The binder covers one face of an expansin-like EG45 domain-containing protein from Platanthera zijinensis, a surface of beta strands and their flanking loops. It is a 90-residue minibinder. All structures and binding changes here are computational predictions, not experimental observations.

Target sequence: MRAASACFGFEDKGVALISLSDKLWDGGKACGSRYFLNCKRGNNDCTEHVGSTAGIVAMVVDNCGDCGGAAMLLSEEVFIGLGKLEVGTVLVSYQRSI

Starting binder: QIVIEINVKKEKLTADDLKALFEKYFPNAKTTYGGDDDGDIYLFAAEQPDATVWMQLQKNEDDDTEYDGSLVIVYKDGSQQTYRLKIKLQ

Backbone model:
């Protein structure tokens, strides 16, 4: 239902969104930053039409703490652009930008 | 699934060469360099009237005559389009 994001509260920032683990959170300075994400090369769980080299851009809106051991959590829209939803996880390479 | 292939008549590409290539198509762009890897990952961005264009390139670790990457166009409505890139040195 409704959940306030750490960065923007209830503001609608679209669908291409990520939450960062504490490791990447940078004390909240990461809010609003964009990440360039790719399904990691050699990962056979990558989305078929995208491949391992196709990228997606996502905005940081939240912090997920330890994120279940992951570096970040991806919105469904971002996830399906990189990996197979039925798998539930995807190996990514990522690059932060302003 | 579209792959944009660029063939370059050079034995090597420097960071400046890659910047020039990006700016050839997107003049007056702001470029941003980033990456977590000392292995020559390059990220460029250009503001356009209706979109922001992103290009990421990395030297192919299995073939030092190629660069692989993506061109991503992020439109103002939040939608985006991704093209795969390949640069081949010749």
């Amino acid at each position: 239902m409704r959940a306030a994001s750490a960065c923007f509260g209830f503001e609608d920032k679209g669908v291409a969104l990520i939450s960062l683990s504490d490791k990447l959170w940078d004390g909240g300075k990461a809010c609003g930053s964009r990440y360039f994400l790719n399904c990691k090369r050699g990962n056979n769980d990558c989305t078929e039409h995208v491949g391992s080299t196709a990228g997606i851009v996502a905005m940081v809106v939240d912090n997920c703490g330890d994120c279940g051991g992951a570096a970040m959590l991806l919105s469904e829209e971002v996830f399906i652009g990189l990996g197979k939803l039925e798998v539930g996880t995807v190996l990514v390479s990522y690059q932060r930008s302003i | 699934q579209i792959v944009i292939e660029i063939n370059v008549k050079k034995e090597k590409l420097t960071a400046d060469d890659l910047k020039a290539l990006f700016e050839k198509y997107f003049p007056n762009a702001k470029t941003t360099y980033g990456g977590d890897d000392d292995g020559d990952i390059y990220l460029f961005a250009a503001e356009q009237p209706d979109a922001t264009v992103w290009m990421q390139l990395q030297k192919n670790e299995d073939d030092d005559t190629e660069y692989d990457g993506s061109l991503v166009i992020v439109y103002k409505d939040g939608s985006q389009q991704t093209y795969r890139l390949k640069i081949k040195l010749q």

Mutations are always in the binder and are spelled out, while three-letter names such as Phe36 denote the target's residues. Each step is made on, and compared with, the best design so far.

## Step 1: Strands 5 and 6

Serine 70 and glutamine 80 hydrogen-bond to the target's backbone, at Thr53 and Gly55 and at Val57 respectively; arginine 84 grazes Val50 and Thr53. What follows from serine 70 to glycine, glutamine 80 to arginine and arginine 84 to glutamine?

Predicted binding is weaker, with no reliable pose. Glycine cannot make serine's side-chain bonds, which may contribute.

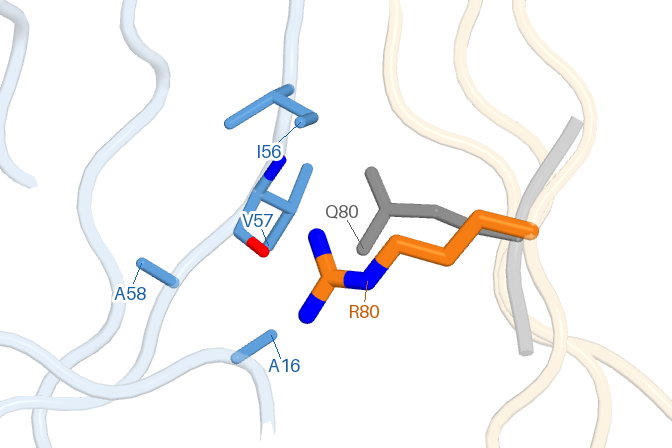
Glutamine 80 to arginine, overlaid on the earlier pose near Ile56 and Val57, with the old side chain gray, the new orange and target residues blue. Only one of the repeated predictions is pictured each time, with dashes for its possible hydrogen bonds; only those that persist from model to model count as bonds in the text.

## Step 2: Around Phe36

Leucine 43 rests on Phe36 and Gln95, and valine 72 on Phe36 and Val57. How does the design take leucine 43 to methionine and valine 72 to threonine, plus serine 70 to leucine and glutamine 80 to valine at the two backbone-bonding positions?

Predicted binding is greatly reduced, and the binder's placement becomes uncertain. Trading two hydrogen-bonding side chains for hydrocarbon may leave target backbone groups unpartnered.

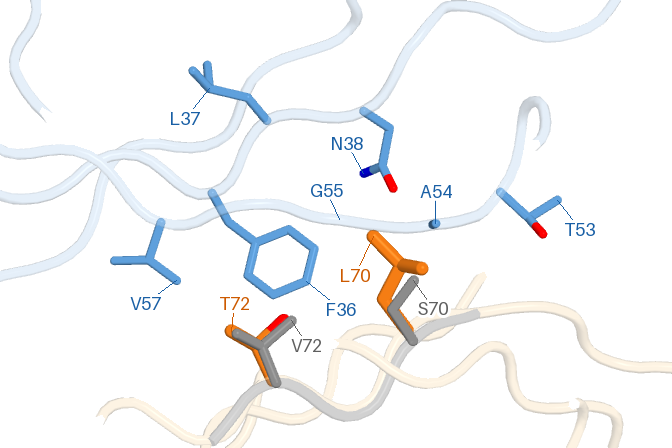
Serine 70 to leucine and valine 72 to threonine, overlaid on the earlier pose near Phe36, Gly55 and Val57.

## Step 3: Charges near Val57

Aspartate 36 brushes Tyr94, while valine 74 and glutamine 80 meet Val57. What comes of aspartate 36 to serine, valine 74 to aspartate and glutamine 80 to lysine?

The model predicts weaker binding and settles on no pose. Burying a carboxylate against nonpolar Val57 is a plausible cost.

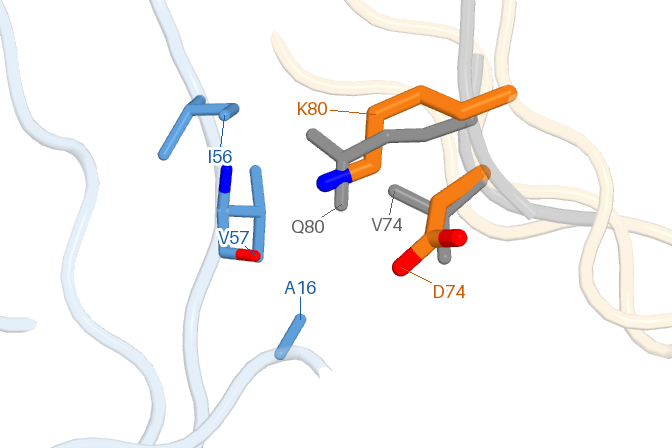
Glutamine 80 to lysine and valine 74 to aspartate, overlaid on the earlier pose near Ile56 and Val57.

## Step 4: The periphery

Threonine 32 only skims Ser97, as arginine 84 does Val50 and Thr53. What do threonine 32 to glutamate and arginine 84 to leucine do?

Predicted binding is improved, and both are kept. Glutamate packs against Ser97 and Ile98, hydrogen-bonding to the former and to the latter's backbone, while leucine settles on Ala54. Firmer contact at either site could explain the gain.

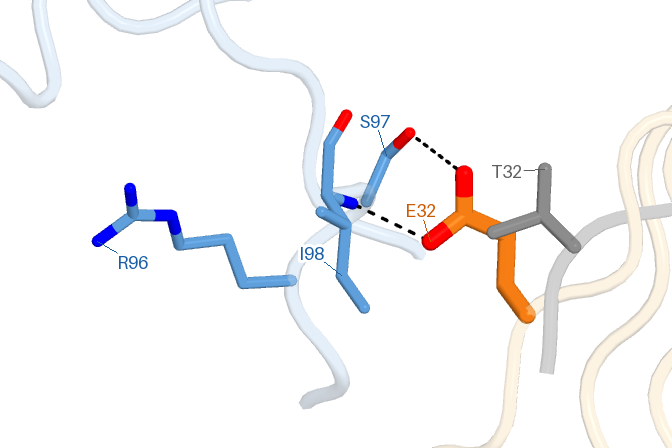
Threonine 32 to glutamate, with Arg96, Ser97 and Ile98.

## Step 5: Two tyrosines

Aspartate 38, in a loop, has no lasting contact, and glycine 69 hardly reaches Thr53. What is the effect of aspartate 38 to tyrosine and glycine 69 to tyrosine?

Predicted binding is much weaker, without a dependable pose. The contacts offer no explanation, though a large ring replacing glycine could strain the binder.

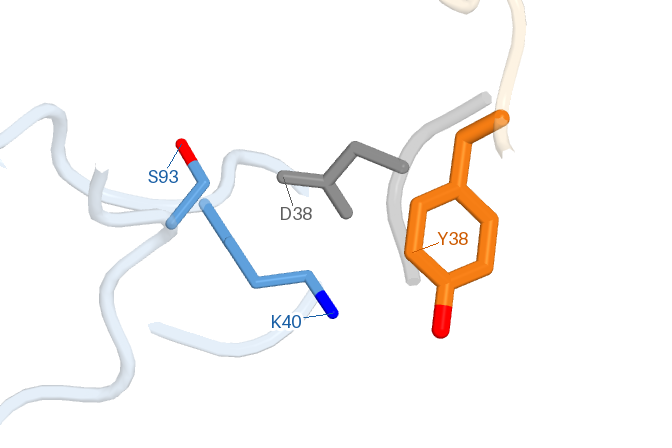
Aspartate 38 to tyrosine, with Lys40 and Ser93.

## Step 6: The central strands

Glutamate 32 holds Ser97 and Ile98. Leucine 43, tryptophan 54 and glutamine 56 all touch Phe36; the tryptophan also covers Arg34, Val57 and Ser97, and the glutamine bonds to Asn38 and Gln95. What about glutamate 32 to threonine, leucine 43 to asparagine, tryptophan 54 to phenylalanine and glutamine 56 to histidine?

Predicted binding is stronger, so all four carry forward. Threonine touches Ile98, asparagine bonds to Ser93, phenylalanine adds Gln95 to tryptophan's partners, and histidine lies against Phe36 and Asn38. The binder shifts, gaining contacts with Lys40 and Arg41 while losing backbone bonds to Gly55 and Val57. The smaller ring may permit this reseating, but no mutation is tested alone.

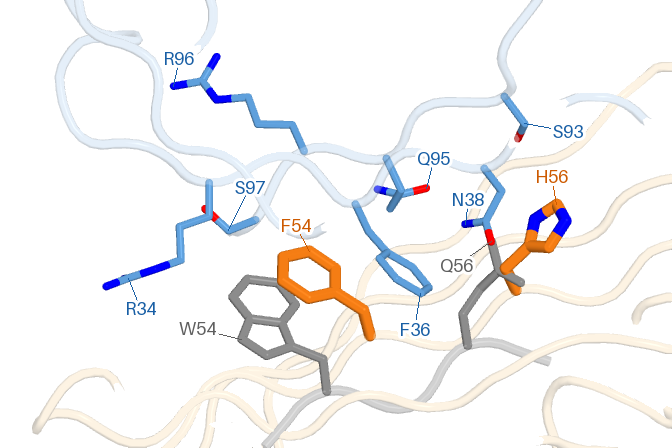
Tryptophan 54 to phenylalanine and glutamine 56 to histidine, with Arg34, Phe36, Asn38 and Gln95.

## Step 7: The center again

Asparagine 43 bonds to Ser93, while phenylalanine 54, histidine 56 and valine 72 surround Phe36. How do asparagine 43 to leucine, phenylalanine 54 to tyrosine, histidine 56 to methionine and valine 72 to leucine fare?

Predicted binding is sharply reduced, and no clear pose emerges. Leucine cannot bond to Ser93, and extra bulk may crowd Phe36.

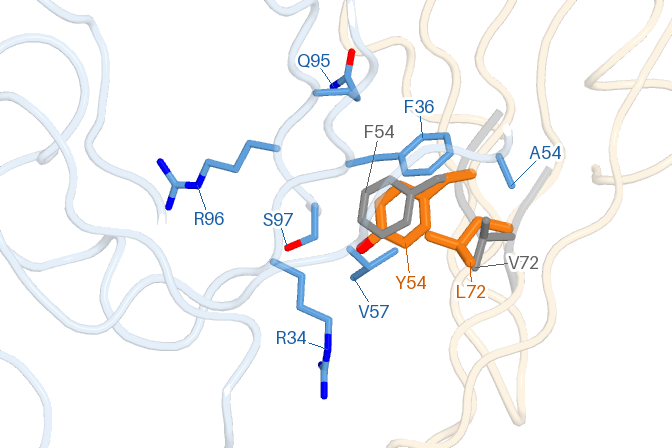
Phenylalanine 54 to tyrosine and valine 72 to leucine, overlaid on the earlier pose near Arg34, Phe36 and Val57.

## Step 8: Two acids and an amide

Threonine 52 grazes Ser97, serine 70 touches Ala54 and bonds to its backbone, and glycine 78 has no steady partner. What results from threonine 52 to glutamate, serine 70 to asparagine and glycine 78 to glutamate?

The set is dropped because predicted binding is weaker. Glutamate 52 forms a salt bridge with Arg34, which glutamate 78 just reaches, and asparagine bonds to Asn38 and the Gly55 backbone. Phenylalanine 54 loses Gln95, but the contacts do not readily explain the decline.

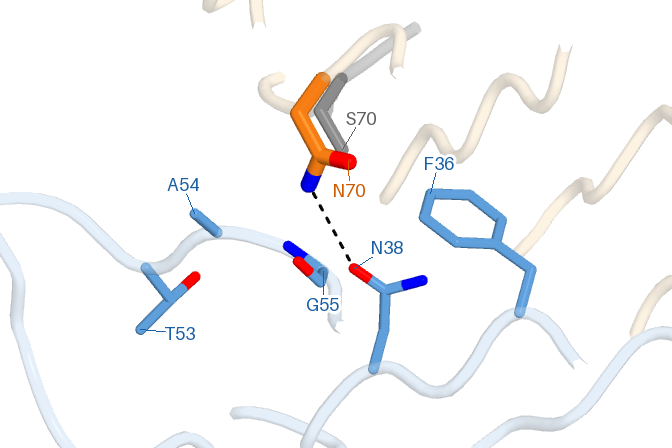
Serine 70 to asparagine, with Phe36, Asn38, Ala54 and Gly55.

## Step 9: Two acids and an alanine

Valine 72 sits on Phe36 and Val57. What if threonine 52 to glutamate and glycine 78 to glutamate, both at sites with little contact, come with valine 72 to alanine instead?

This time predicted binding is improved, and all three stay. The Arg34 salt bridge forms again, alanine touches only Phe36, and serine 70 gains a bond to Asn38. Since step 8 shares both glutamates, the difference lies at positions 70 and 72; alanine perhaps lets the surfaces fit more closely.

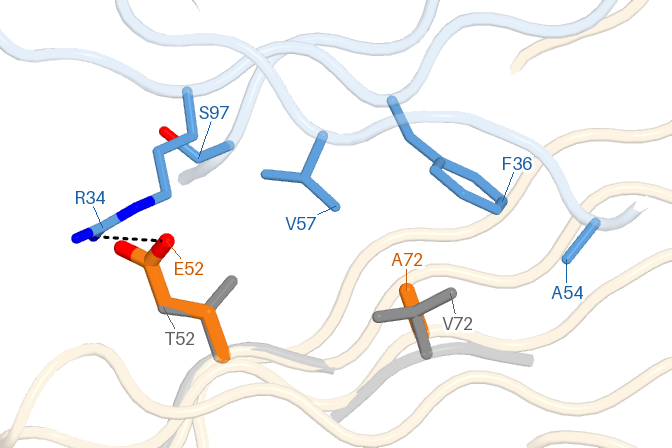
Valine 72 to alanine and threonine 52 to glutamate, with Arg34, Phe36 and Val57.

## Step 10: Positions 54 and 72

Phenylalanine 54 spans Arg34, Phe36, Val57 and Ser97, and alanine 72 meets Phe36. What happens with phenylalanine 54 to valine and alanine 72 to lysine?

Predicted binding is far weaker. Valine retains only Phe36, lysine lies on Phe36 and Gly55, and serine 70 loses Asn38. Lost ring coverage and a charge on a nonpolar patch are both likely costs.

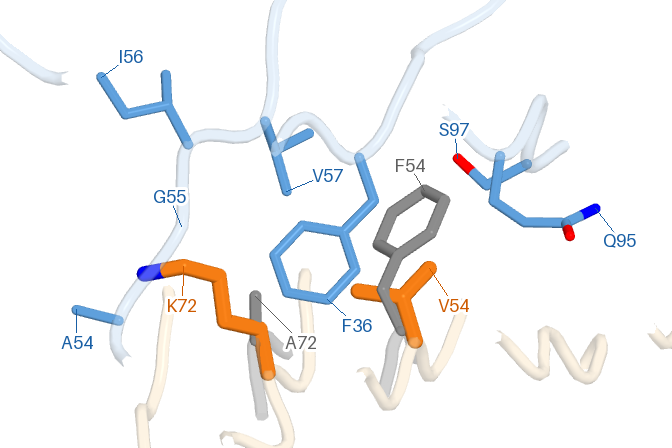
Phenylalanine 54 to valine and alanine 72 to lysine, with Phe36, Gly55 and Val57.

## Step 11: Strands 4 and 6

Glutamate 52 pairs with Arg34, which phenylalanine 54 also touches, and threonine 82 rests on Ala54. What do glutamate 52 to methionine, phenylalanine 54 to tyrosine and threonine 82 to valine bring?

They leave predicted binding greatly reduced. Methionine and valine make only glancing contacts, and tyrosine loses Arg34 and Val57, perhaps displaced by its hydroxyl. Glutamate 78 takes up a salt bridge with Arg34, apparently without making up the loss.

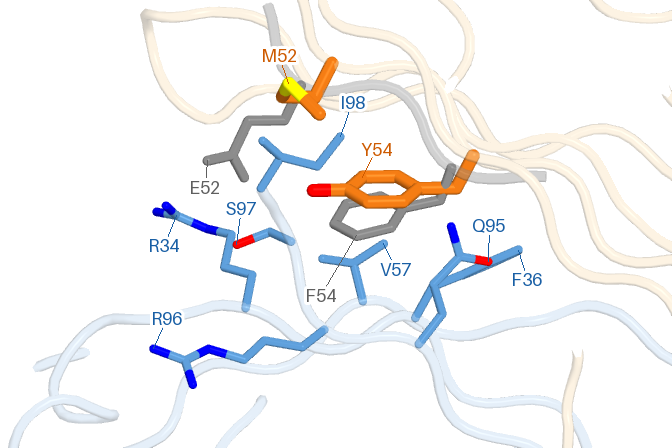
Phenylalanine 54 to tyrosine and glutamate 52 to methionine, with Arg34, Phe36, Val57 and Ile98.

## Step 12: Acid to amide

Alanine 46 brushes Ile98, and glutamate 52 makes its salt bridge. How does the design respond to alanine 46 to tyrosine and glutamate 52 to glutamine?

Predicted binding is reduced. Tyrosine still only brushes Ile98, while glutamine keeps a hydrogen bond to Arg34. With shape largely preserved at 52, the missing charge is the likeliest cause.

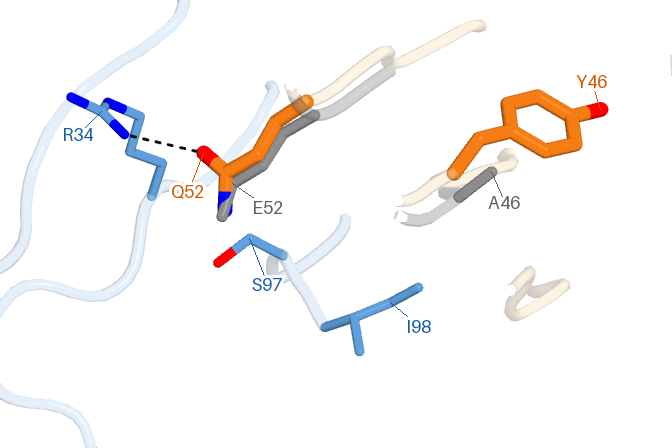
Glutamate 52 to glutamine and alanine 46 to tyrosine, with Arg34, Ser97 and Ile98.

## Step 13: Positions 45, 52 and 72

Alanine 45 touches Gln95, glutamate 52 Arg34, and alanine 72 Phe36. What follows alanine 45 to glutamine, glutamate 52 to leucine and alanine 72 to isoleucine?

Much weaker binding is predicted, although contacts multiply. Glutamine bonds to Gln95 and the backbone of Arg96 and Ile98, leucine meets Ile98, and isoleucine extends across Gly55, Ile56 and Val57. Losing the salt bridge and crowding position 72 may outweigh these additions.

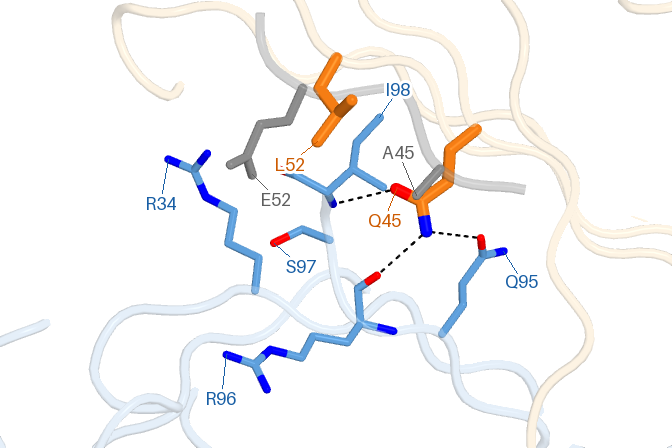
Alanine 45 to glutamine and glutamate 52 to leucine, with Arg34, Gln95, Arg96 and Ile98.

## Step 14: Three reversions

Glutamate 52 pairs with Arg34, glutamate 78 grazes it, and leucine 84 covers Ser52, Thr53 and Ala54. What is the result of glutamate 52 to threonine, glutamate 78 to glycine and leucine 84 to arginine?

Predicted binding comes out weaker. The salt bridge disappears and arginine keeps only Ala54, either of which could be responsible.

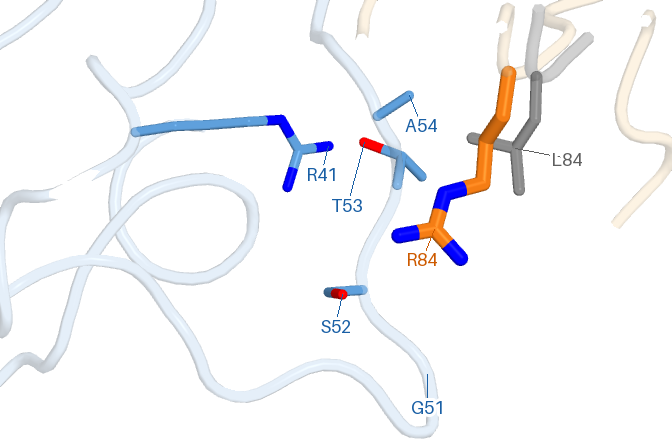
Leucine 84 to arginine, with Ser52, Thr53 and Ala54.

## Step 15: Strands 4 and 5

Glutamate 52 and phenylalanine 54 both engage Arg34, while aspartate 68 has no regular contact. What comes of glutamate 52 to threonine, phenylalanine 54 to tyrosine and aspartate 68 to threonine?

Predicted binding is reduced by a wide margin. Threonine 52 finds no partner, threonine 68 skims Arg41, and tyrosine reaches Gln95 but again loses Arg34 and Val57. The drop exceeds that of step 14, which also has threonine 52, casting suspicion on tyrosine.

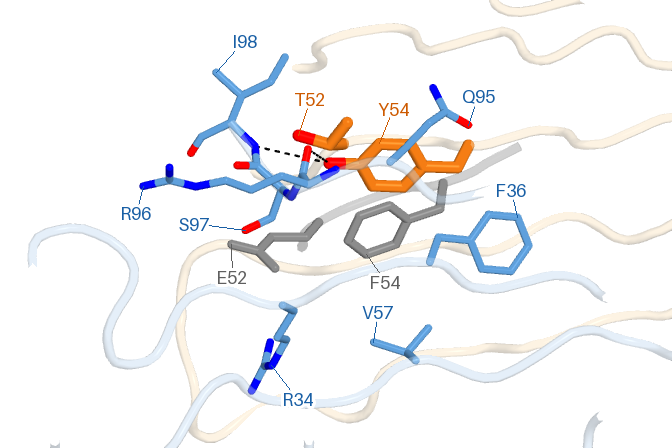
Phenylalanine 54 to tyrosine and glutamate 52 to threonine, with Arg34, Phe36, Val57 and Gln95.

## Step 16: Positions 2, 70 and 85

Serine 70 touches Ala54 and bonds to Asn38 and the Gly55 backbone; isoleucine 2 and leucine 85 lack steady contacts. How do isoleucine 2 to lysine, serine 70 to asparagine and leucine 85 to valine perform?

Predicted binding is stronger, and the three are retained. Asparagine packs against Phe36, Ala54 and Gly55 and bonds to Asn38 and the Thr53 backbone. It is the likely contributor, as the other two still make no steady contact, though they could act through the fold. Its different showing in step 8 may reflect having valine rather than alanine at 72.

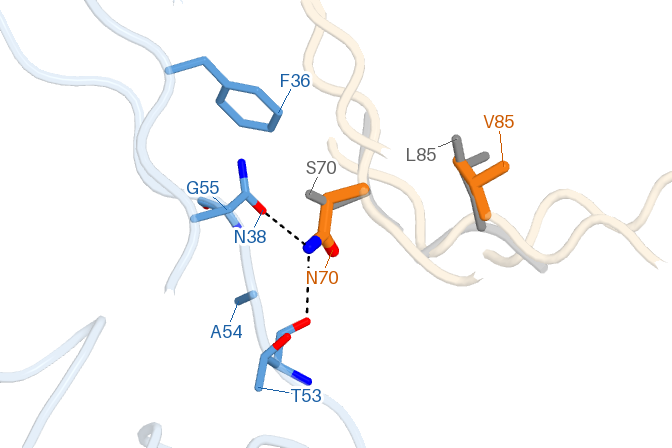
Serine 70 to asparagine and leucine 85 to valine, with Phe36, Asn38, Thr53, Ala54 and Gly55.

The design from step 16 is the best overall, with a confidently modelled interface and far stronger predicted binding than the start.

Final binder: QKVIEINVKKEKLTADDLKALFEKYFPNAKTTYGGDDDGDIYNFAAEQPDAEVFMHLQKNEDDDTEYDGNLAIVYKDESQQTYLVKIKLQ

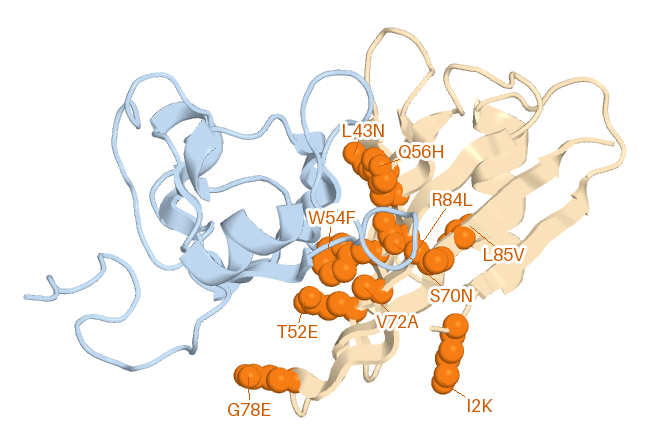
The final complex, target pale blue and binder pale orange, with side chains that differ from the start as orange spheres.

The predictions favor a binder that encloses Phe36 with phenylalanine 54, histidine 56 and a small alanine 72, with nonpolar valine 74 against Val57. Around that center they favor matched polar partners: glutamate 52 for Arg34, asparagine 43 for Ser93, and asparagine 70 for Asn38 and the nearby backbone, the last apparently only alongside alanine 72. Leucine 84 adds packing at the edge.

They disfavor tyrosine or valine at 54, long or bulky side chains at 72, aspartate at 74, and giving up the negative charge at 52. Because mutations always come in groups, each of these preferences is an inference, and extra contacts alone do not ensure stronger predicted binding.